How can a small helical protein grip a surface where oily side chains lie among charged and polar ones? This site on bacterial ribosome-binding factor A spreads such a mixture over helices and strands, and a binder has to compete with water across all of it. All structures and outcomes here come from computational prediction, and none has been measured.

Target sequence: MRQNRPYKRTDRVSKQILEILCEILIRHIDLNYLGFVTFTSVQISPDLRNARVYYSILNPSKSWQQINDEINSHRKAFKKFMSPKLHLKNIPDLRFYRDERMEYGDRISKLFRDLELGDHDTEHR

Starting binder, a two-helix minibinder of 66 residues: SPIEEYRAFAEEQIKILNHQKKIYLEVYEEARISGIGYEEKKAYAENLLKNIAELKKAIRKTLRAR

Co-folded model of the target and the binder:
């Protein structure tokens, strides 16, 4: 229903930030030592001062808590690289969160197995 | 419905990964032309393209599993 209305300012800014951050991840801030990190969405606050950046990771090398702490330790560097590309009065502060909708490895594999076995007994034969 | 919402989310993630692949190939081509850091960029690009392909495969597998 509301999916087809024009972009709000926050939606447009969120998309812009996501695209900028994806480029920074590839060009400037290599997080590959944590696993393959991707940014999946951005939620900007109405006052445009804070942005929640959601990420997913393939083949994580550390616990989720360690990865989340490590990614957030780069938040000021991401903001610094983003600043000249984003034409806002104030550049939003960034916080990074795991996107639980994007599950790679065990969770995706488990979901896939459950869907395949949903019509059959899940017990071992 | 939860399934349709997941499909929409998954399709959007494939679009994002395709966009990242484009940026990646641009960075690799720039390094190839300039010669600056080419071997390091080449190795990095090959690894990231492999990871992108793996993620797209996993996402599509989930979509086909319904």
């Amino acid at each position: 229903m509301r999916q087809n209305r024009p972009y709000k300012r926050t939606d447009r800014v969120s998309k812009q930030i996501l695209e900028i951050l994806c480029e920074i991840l590839i060009r400037h801030i290599d997080l590959n030592y944590l696993g393959f990190v991707t940014f999946t969405s951005v939620q900007i606050s109405p006052d445009l001062r804070n942005a929640r950046v959601y990420y997913s990771i393939l083949n994580p090398s550390k616990s989720w808590q360690q990865i989340n702490d490590e990614i957030n330790s780069h938040r000021k560097a991401f903001k610094k690289f983003m600043s000249p590309k984003l034409h806002l009065k104030n550049i939003p502060d960034l916080r990074f969160y795991r996107d639980e909708r994007m599950e790679y490895g065990d969770r995706i594999s488990k979901l896939f197995r459950d869907l395949e076995l949903g019509d059959h007994d899940t017990e071992h034969r | 419905s939860p399934i349709e919402e997941y499909r929409a989310f998954a399709e959007e993630q494939i679009k994002i990964l395709n966009h990242q692949k484009k940026i990646y190939l641009e960075v690799y081509e720039e390094a190839r032309i300039s010669g600056i850091g080419y071997e390091e960029k080449k190795a990095y690009a090959e690894n990231l393209l492999k990871n992108i392909a793996e993620l797209k495969k996993a996402i599509r597998k989930t979509l086909r599993a319904r």

Each candidate is made from, and compared with, the best design so far, called the parent sequence.

## Candidate 1

What does p.Gln20Met do in the binder's first helix?

Result: The modelled interaction gets stronger, and the edit is kept. Glutamine lies against target Cys22 and Ile26; methionine holds both and also reaches target Phe36 and Thr38. A flexible nonpolar chain probably suits this largely hydrophobic patch better than an amide.

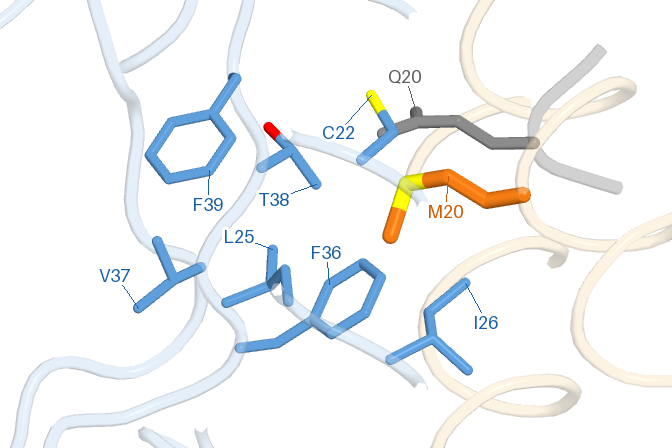
The p.Gln20Met edit, with the old side chain gray, the new one orange, and target residues including Cys22, Ile26, Phe36 and Thr38 blue. Throughout, dashed lines are the polar contacts of just the one model drawn; the text goes by what most predictions agree on, which may be fewer bonds.

## Candidate 2

Does shortening a polar side chain in the second helix, through p.Asn51Ser, matter?

Result: Predicted binding is about the same, so the parent sequence stays. Asparagine touches target Phe36 and Leu58, serine only Phe36, and binder Thr62 leaves target Phe112. Neither lost contact seems essential.

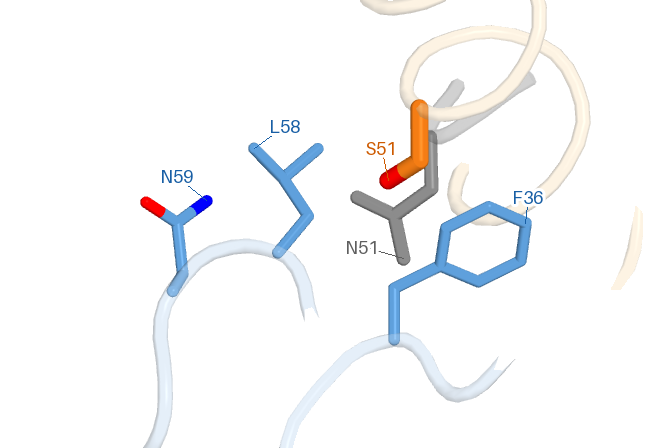
The p.Asn51Ser edit beside target Phe36, Leu58 and Asn59.

## Candidate 3

What follows from pairing p.Phe9Asn with p.Lys41Leu?

Result: This is a far poorer predicted binder, and it is dropped. In the parent sequence, binder Phe9 rests on target Arg101 and Met102, while binder Lys41 has no consistent partner. The variant cannot be placed reliably. Losing the ring is a plausible cause, though the edits are not tested separately.

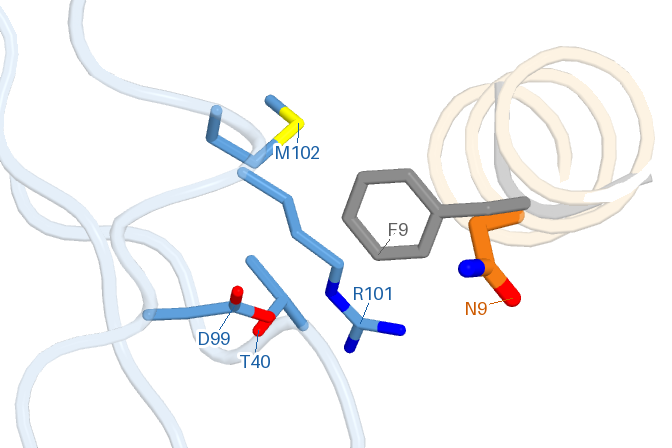
The p.Phe9Asn edit, overlaid on the earlier pose, with target Thr40, Asp99, Arg101 and Met102.

## Candidate 4

How does the site respond to two acids, p.Gln13Asp and p.Met20Glu?

Result: The pair is predicted to destabilize the complex greatly and is discarded. Binder Gln13 had hydrogen-bonded to the backbone of target Thr40, and binder Met20 had covered the patch around target Ile26. No trustworthy pose remains. Stripping water from a charge may be too costly at either position.

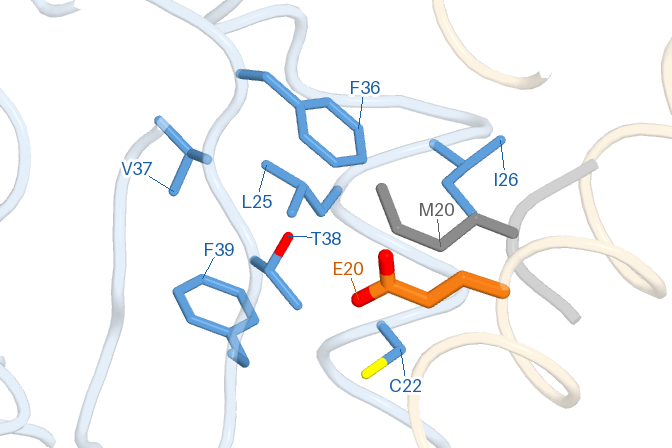
The p.Met20Glu edit among target Cys22, Ile26, Phe36 and Thr38.

## Candidate 5

What about acids at two other positions, p.Phe9Glu and p.Val27Asp?

Result: The modelled interaction gets much weaker, and neither edit is kept. They remove the ring lying on target Arg101 and Met102 and the valine lying on target Arg27. Acids might seem natural partners for arginines, but no dependable arrangement emerges, suggesting that nonpolar contact matters more at one or both positions.

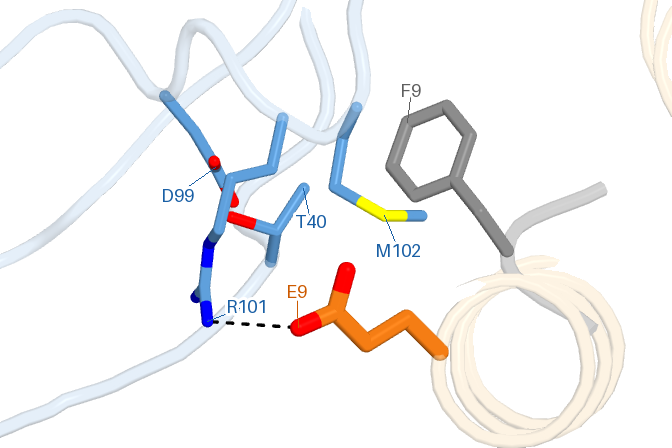
The p.Phe9Glu edit with target Thr40, Asp99, Arg101 and Met102.

## Candidate 6

What happens when p.Glu54Ile replaces a charge on the second helix?

Result: The candidate is a better predicted binder and becomes the parent sequence. Glutamate only grazes target Leu58, and isoleucine finds no stable partner. Binder Gln13 and Thr62 also lose touch with target Met102 and Phe112, respectively. The contacts do not explain the gain.

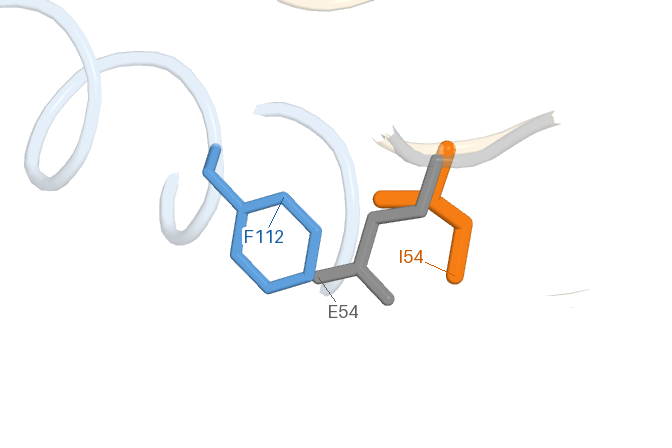
The p.Glu54Ile edit, with the old binder overlaid on the new pose and target Phe112 drawn.

## Candidate 7

How do the hydrophobic replacements p.Gln13Phe and p.His19Met fare?

Result: The prediction hardly moves, and the parent sequence stands. Phenylalanine gives up the hydrogen bond to target Thr40 but touches Thr38, Thr40 and Met102. Methionine keeps histidine's contact with target Glu19 and adds Cys22. New contacts may offset the lost bond.

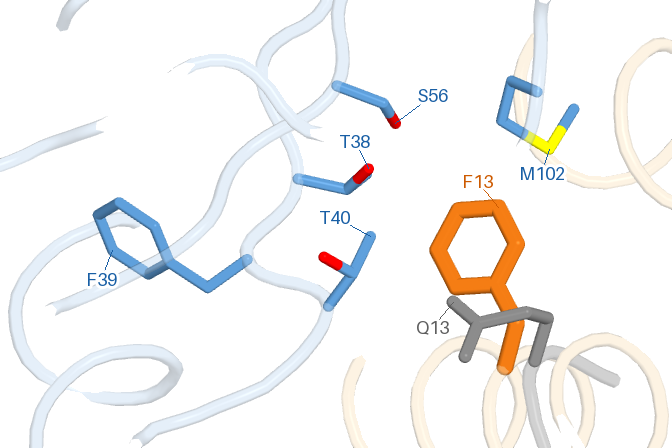
The p.Gln13Phe edit near target Thr38, Thr40 and Met102.

## Candidate 8

Does an aromatic ring late in the second helix, from p.Lys61Phe, make a difference?

Result: The complex is predicted to be about as stable, so the edit is left behind. Lysine has no regular partner, whereas phenylalanine meets target Ile108 and Phe112 and the binder shifts position. Added contacts need not improve predicted binding.

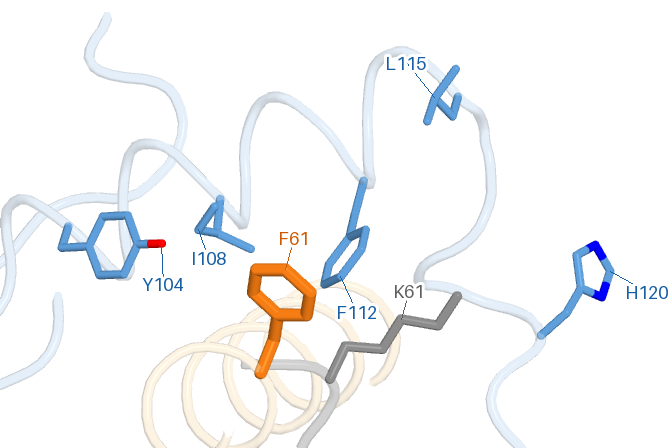
The p.Lys61Phe edit with target Tyr104, Ile108 and Phe112.

## Candidate 9

What happens when p.Ile16Glu places a charge on the first helix?

Result: The candidate is predicted to bind far worse and is set aside. Isoleucine spans target Leu18 and Thr40. Glutamate retains only Leu18, and binder Met20 loses target Cys22. A partly buried carboxylate probably fits poorly here and disturbs neighbouring packing.

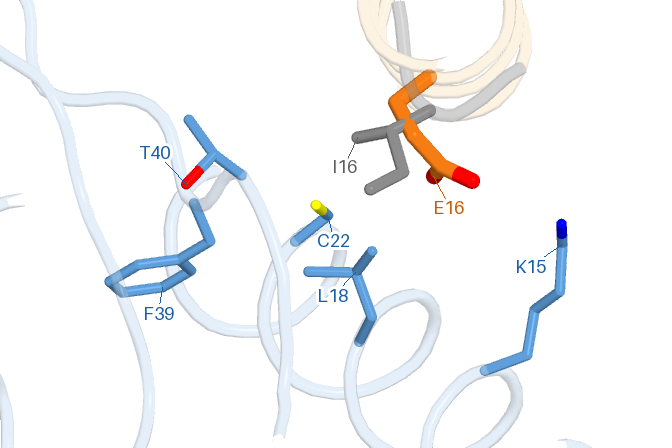
The p.Ile16Glu edit beside target Leu18, Cys22 and Thr40.

## Candidate 10

What is the effect of p.Gln13Asn, which shortens the side chain by one carbon?

Result: The modelled interaction gets weaker, so glutamine stays. Asparagine still touches target Thr40 but no longer hydrogen-bonds to its backbone. In this parent sequence, the shorter amide seems to lose the bond without gaining anything in exchange.

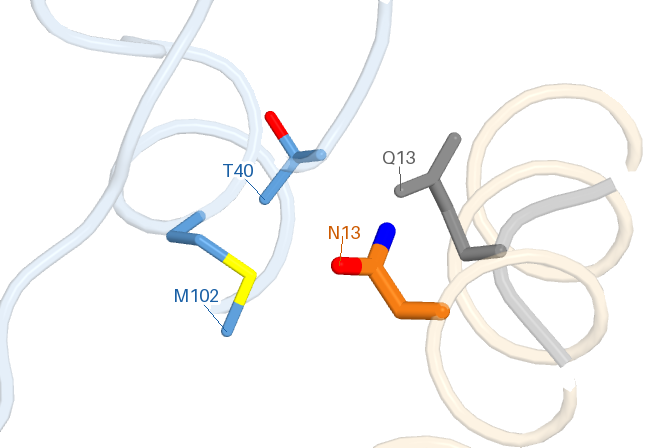
The p.Gln13Asn edit with target Thr40 and Met102.

## Candidate 11

What comes of removing one leucine and adding another, with p.Leu48Gly and p.Arg66Leu?

Result: Together they are predicted to stabilize the complex greatly, and both are carried forward. At the binder's tip, Leu66 settles on target Phe112, where arginine had no lasting contact. Binder Gly48 only brushes target Phe36, which leucine had pressed against. Binder Tyr24 now reaches that ring as Met20 leaves it, and binder His19 gains target Cys22 and a hydrogen bond to the backbone of target Glu19. The gain could reflect the new terminal contact, the repacking or both.

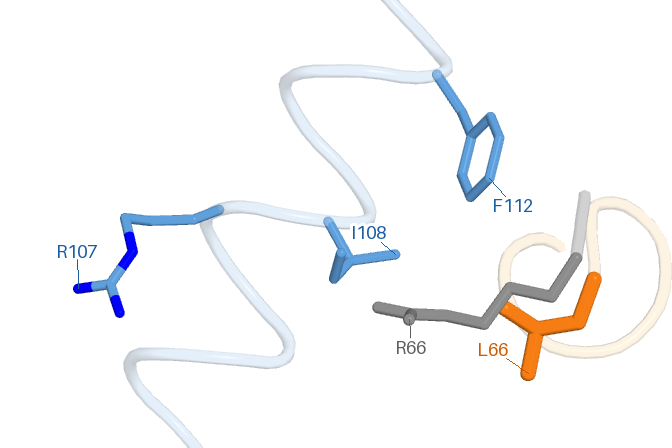
The p.Arg66Leu edit near target Arg107, Ile108 and Phe112.

## Candidate 12

How does the aromatic pair p.Tyr24Phe and p.Asn47Tyr perform?

Result: It gives a comparable predicted binder and is not adopted. Binder Phe24 keeps target Ile26 and Phe36, so those contacts apparently need no hydroxyl. Binder Tyr47 lies on target Asn32 and Phe36, where asparagine merely skimmed Asn32.

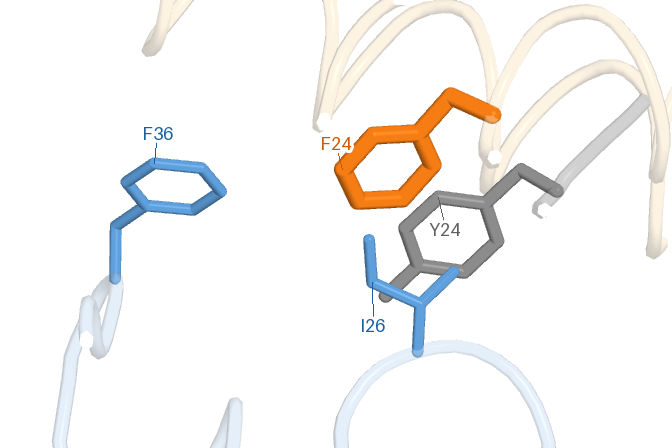
The p.Tyr24Phe edit beside target Ile26 and Phe36.

## Candidate 13

What do p.Tyr6Leu and p.Leu17Met do together?

Result: The modelled interaction holds level, and the parent sequence is retained. Binder position 6 trades target Tyr104 and Gly105 for Ile108, while methionine firms up a faint contact with target Thr38. Binder Leu66 loses target Phe112. These changes may cancel out.

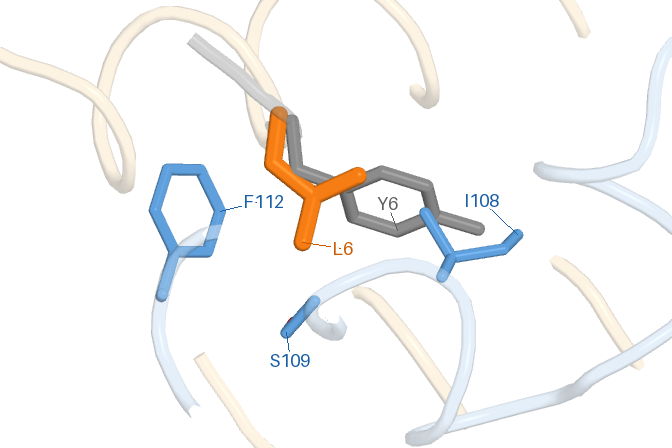
The p.Tyr6Leu edit, with the old binder overlaid on the new pose, near target Ile108, Ser109 and Phe112.

## Candidate 14

What if p.Gln13Leu swaps the amide for a hydrocarbon?

Result: Predicted binding is essentially unchanged, and the edit is not kept. Leucine abandons target Thr40, hydrogen bond included, and contacts target Met102. Nonpolar packing may substitute for the polar link.

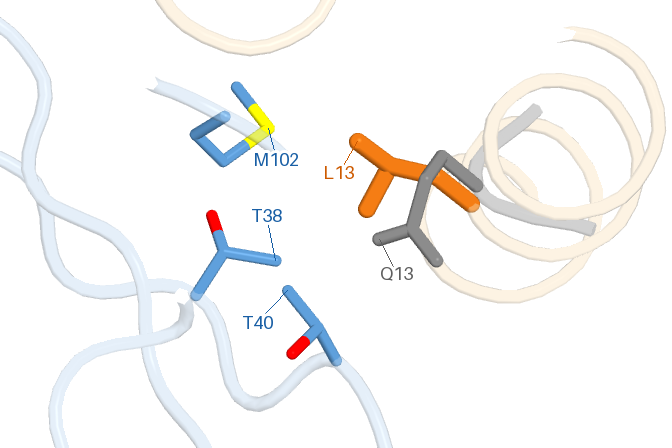
The p.Gln13Leu edit with target Thr38, Thr40 and Met102.

## Candidate 15

How does p.Gln13Asn behave in the current parent sequence?

Result: This time the candidate is predicted to bind about as well, and glutamine remains. The hydrogen bond again disappears, with asparagine scarcely reaching target Thr40. Perhaps the interface depends less on that bond after the edits of candidate 11.

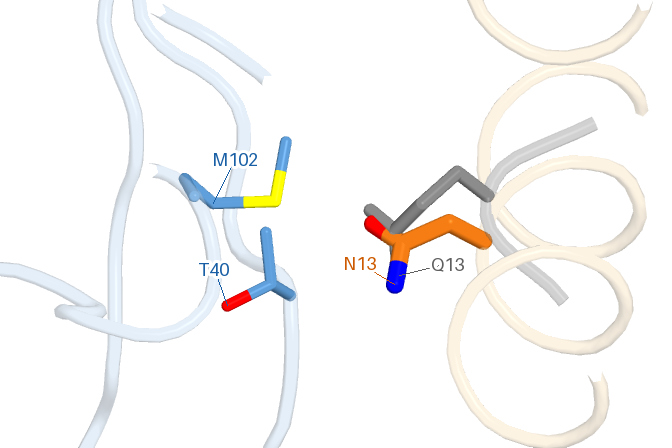
The p.Gln13Asn edit beside target Thr40 and Met102.

## Candidate 16

What does a polar replacement in the second helix, p.Leu55Gln, bring?

Result: Modelled stability is similar, so the parent sequence stands. Leucine contacts target Phe36 and Leu58, whereas glutamine turns to target Met102. Binder Met20 takes over from Tyr24 on target Phe36, which may cushion the change, and binder Leu66 loses target Phe112.

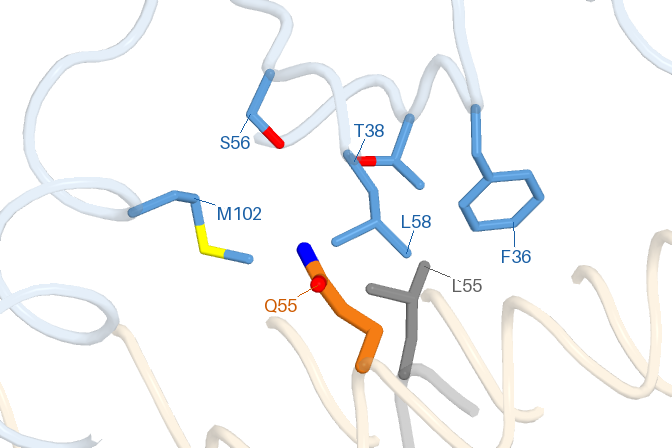
The p.Leu55Gln edit among target Phe36, Leu58 and Met102.

## What the target wants

The overall best is candidate 11, a far better predicted binder than the start. It carries p.Gln20Met, p.Leu48Gly, p.Glu54Ile and p.Arg66Leu.

Final sequence: SPIEEYRAFAEEQIKILNHMKKIYLEVYEEARISGIGYEEKKAYAENGLKNIAILKKAIRKTLRAL

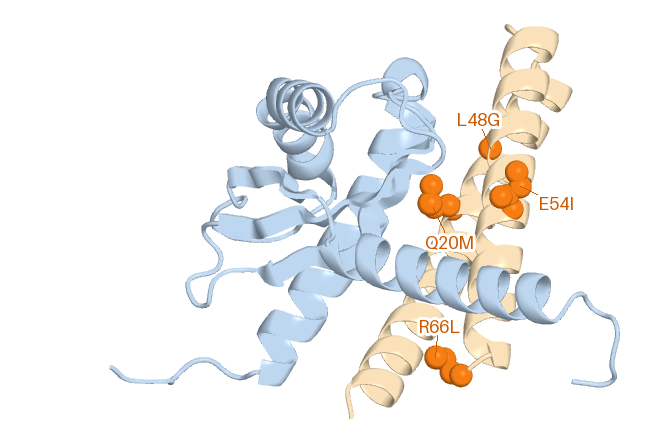
The final complex, with the target pale blue, the binder pale orange and side chains that differ from the start as orange spheres.

The predictions favor a nonpolar face on the binder's first helix: aromatic Phe9 against target Arg101 and Met102, branched Ile16 against target Leu18 and Thr40, and flexible Met20 against target Cys22, Ile26 and Thr38. Polar links accompany it. Binder Gln13 and His19 hydrogen-bond to the target backbone, and binder Glu26 and Glu30 form salt bridges with target Arg27, though no edit tests these bridges.

On the second helix and tip, they favor isoleucine over glutamate at binder position 54, and Gly48 together with Leu66, although the latter's contact with target Phe112 can disappear without a net penalty. Binder positions 51, 55 and 61 tolerate the replacements tried, and position 13 accepts leucine, while asparagine there can be costly depending on context.

Above all, the predictions argue against an acid at binder position 16. They also disfavor polar or acidic replacements for binder Phe9 and acids at positions 13, 20 and 27, though that evidence comes only from paired edits.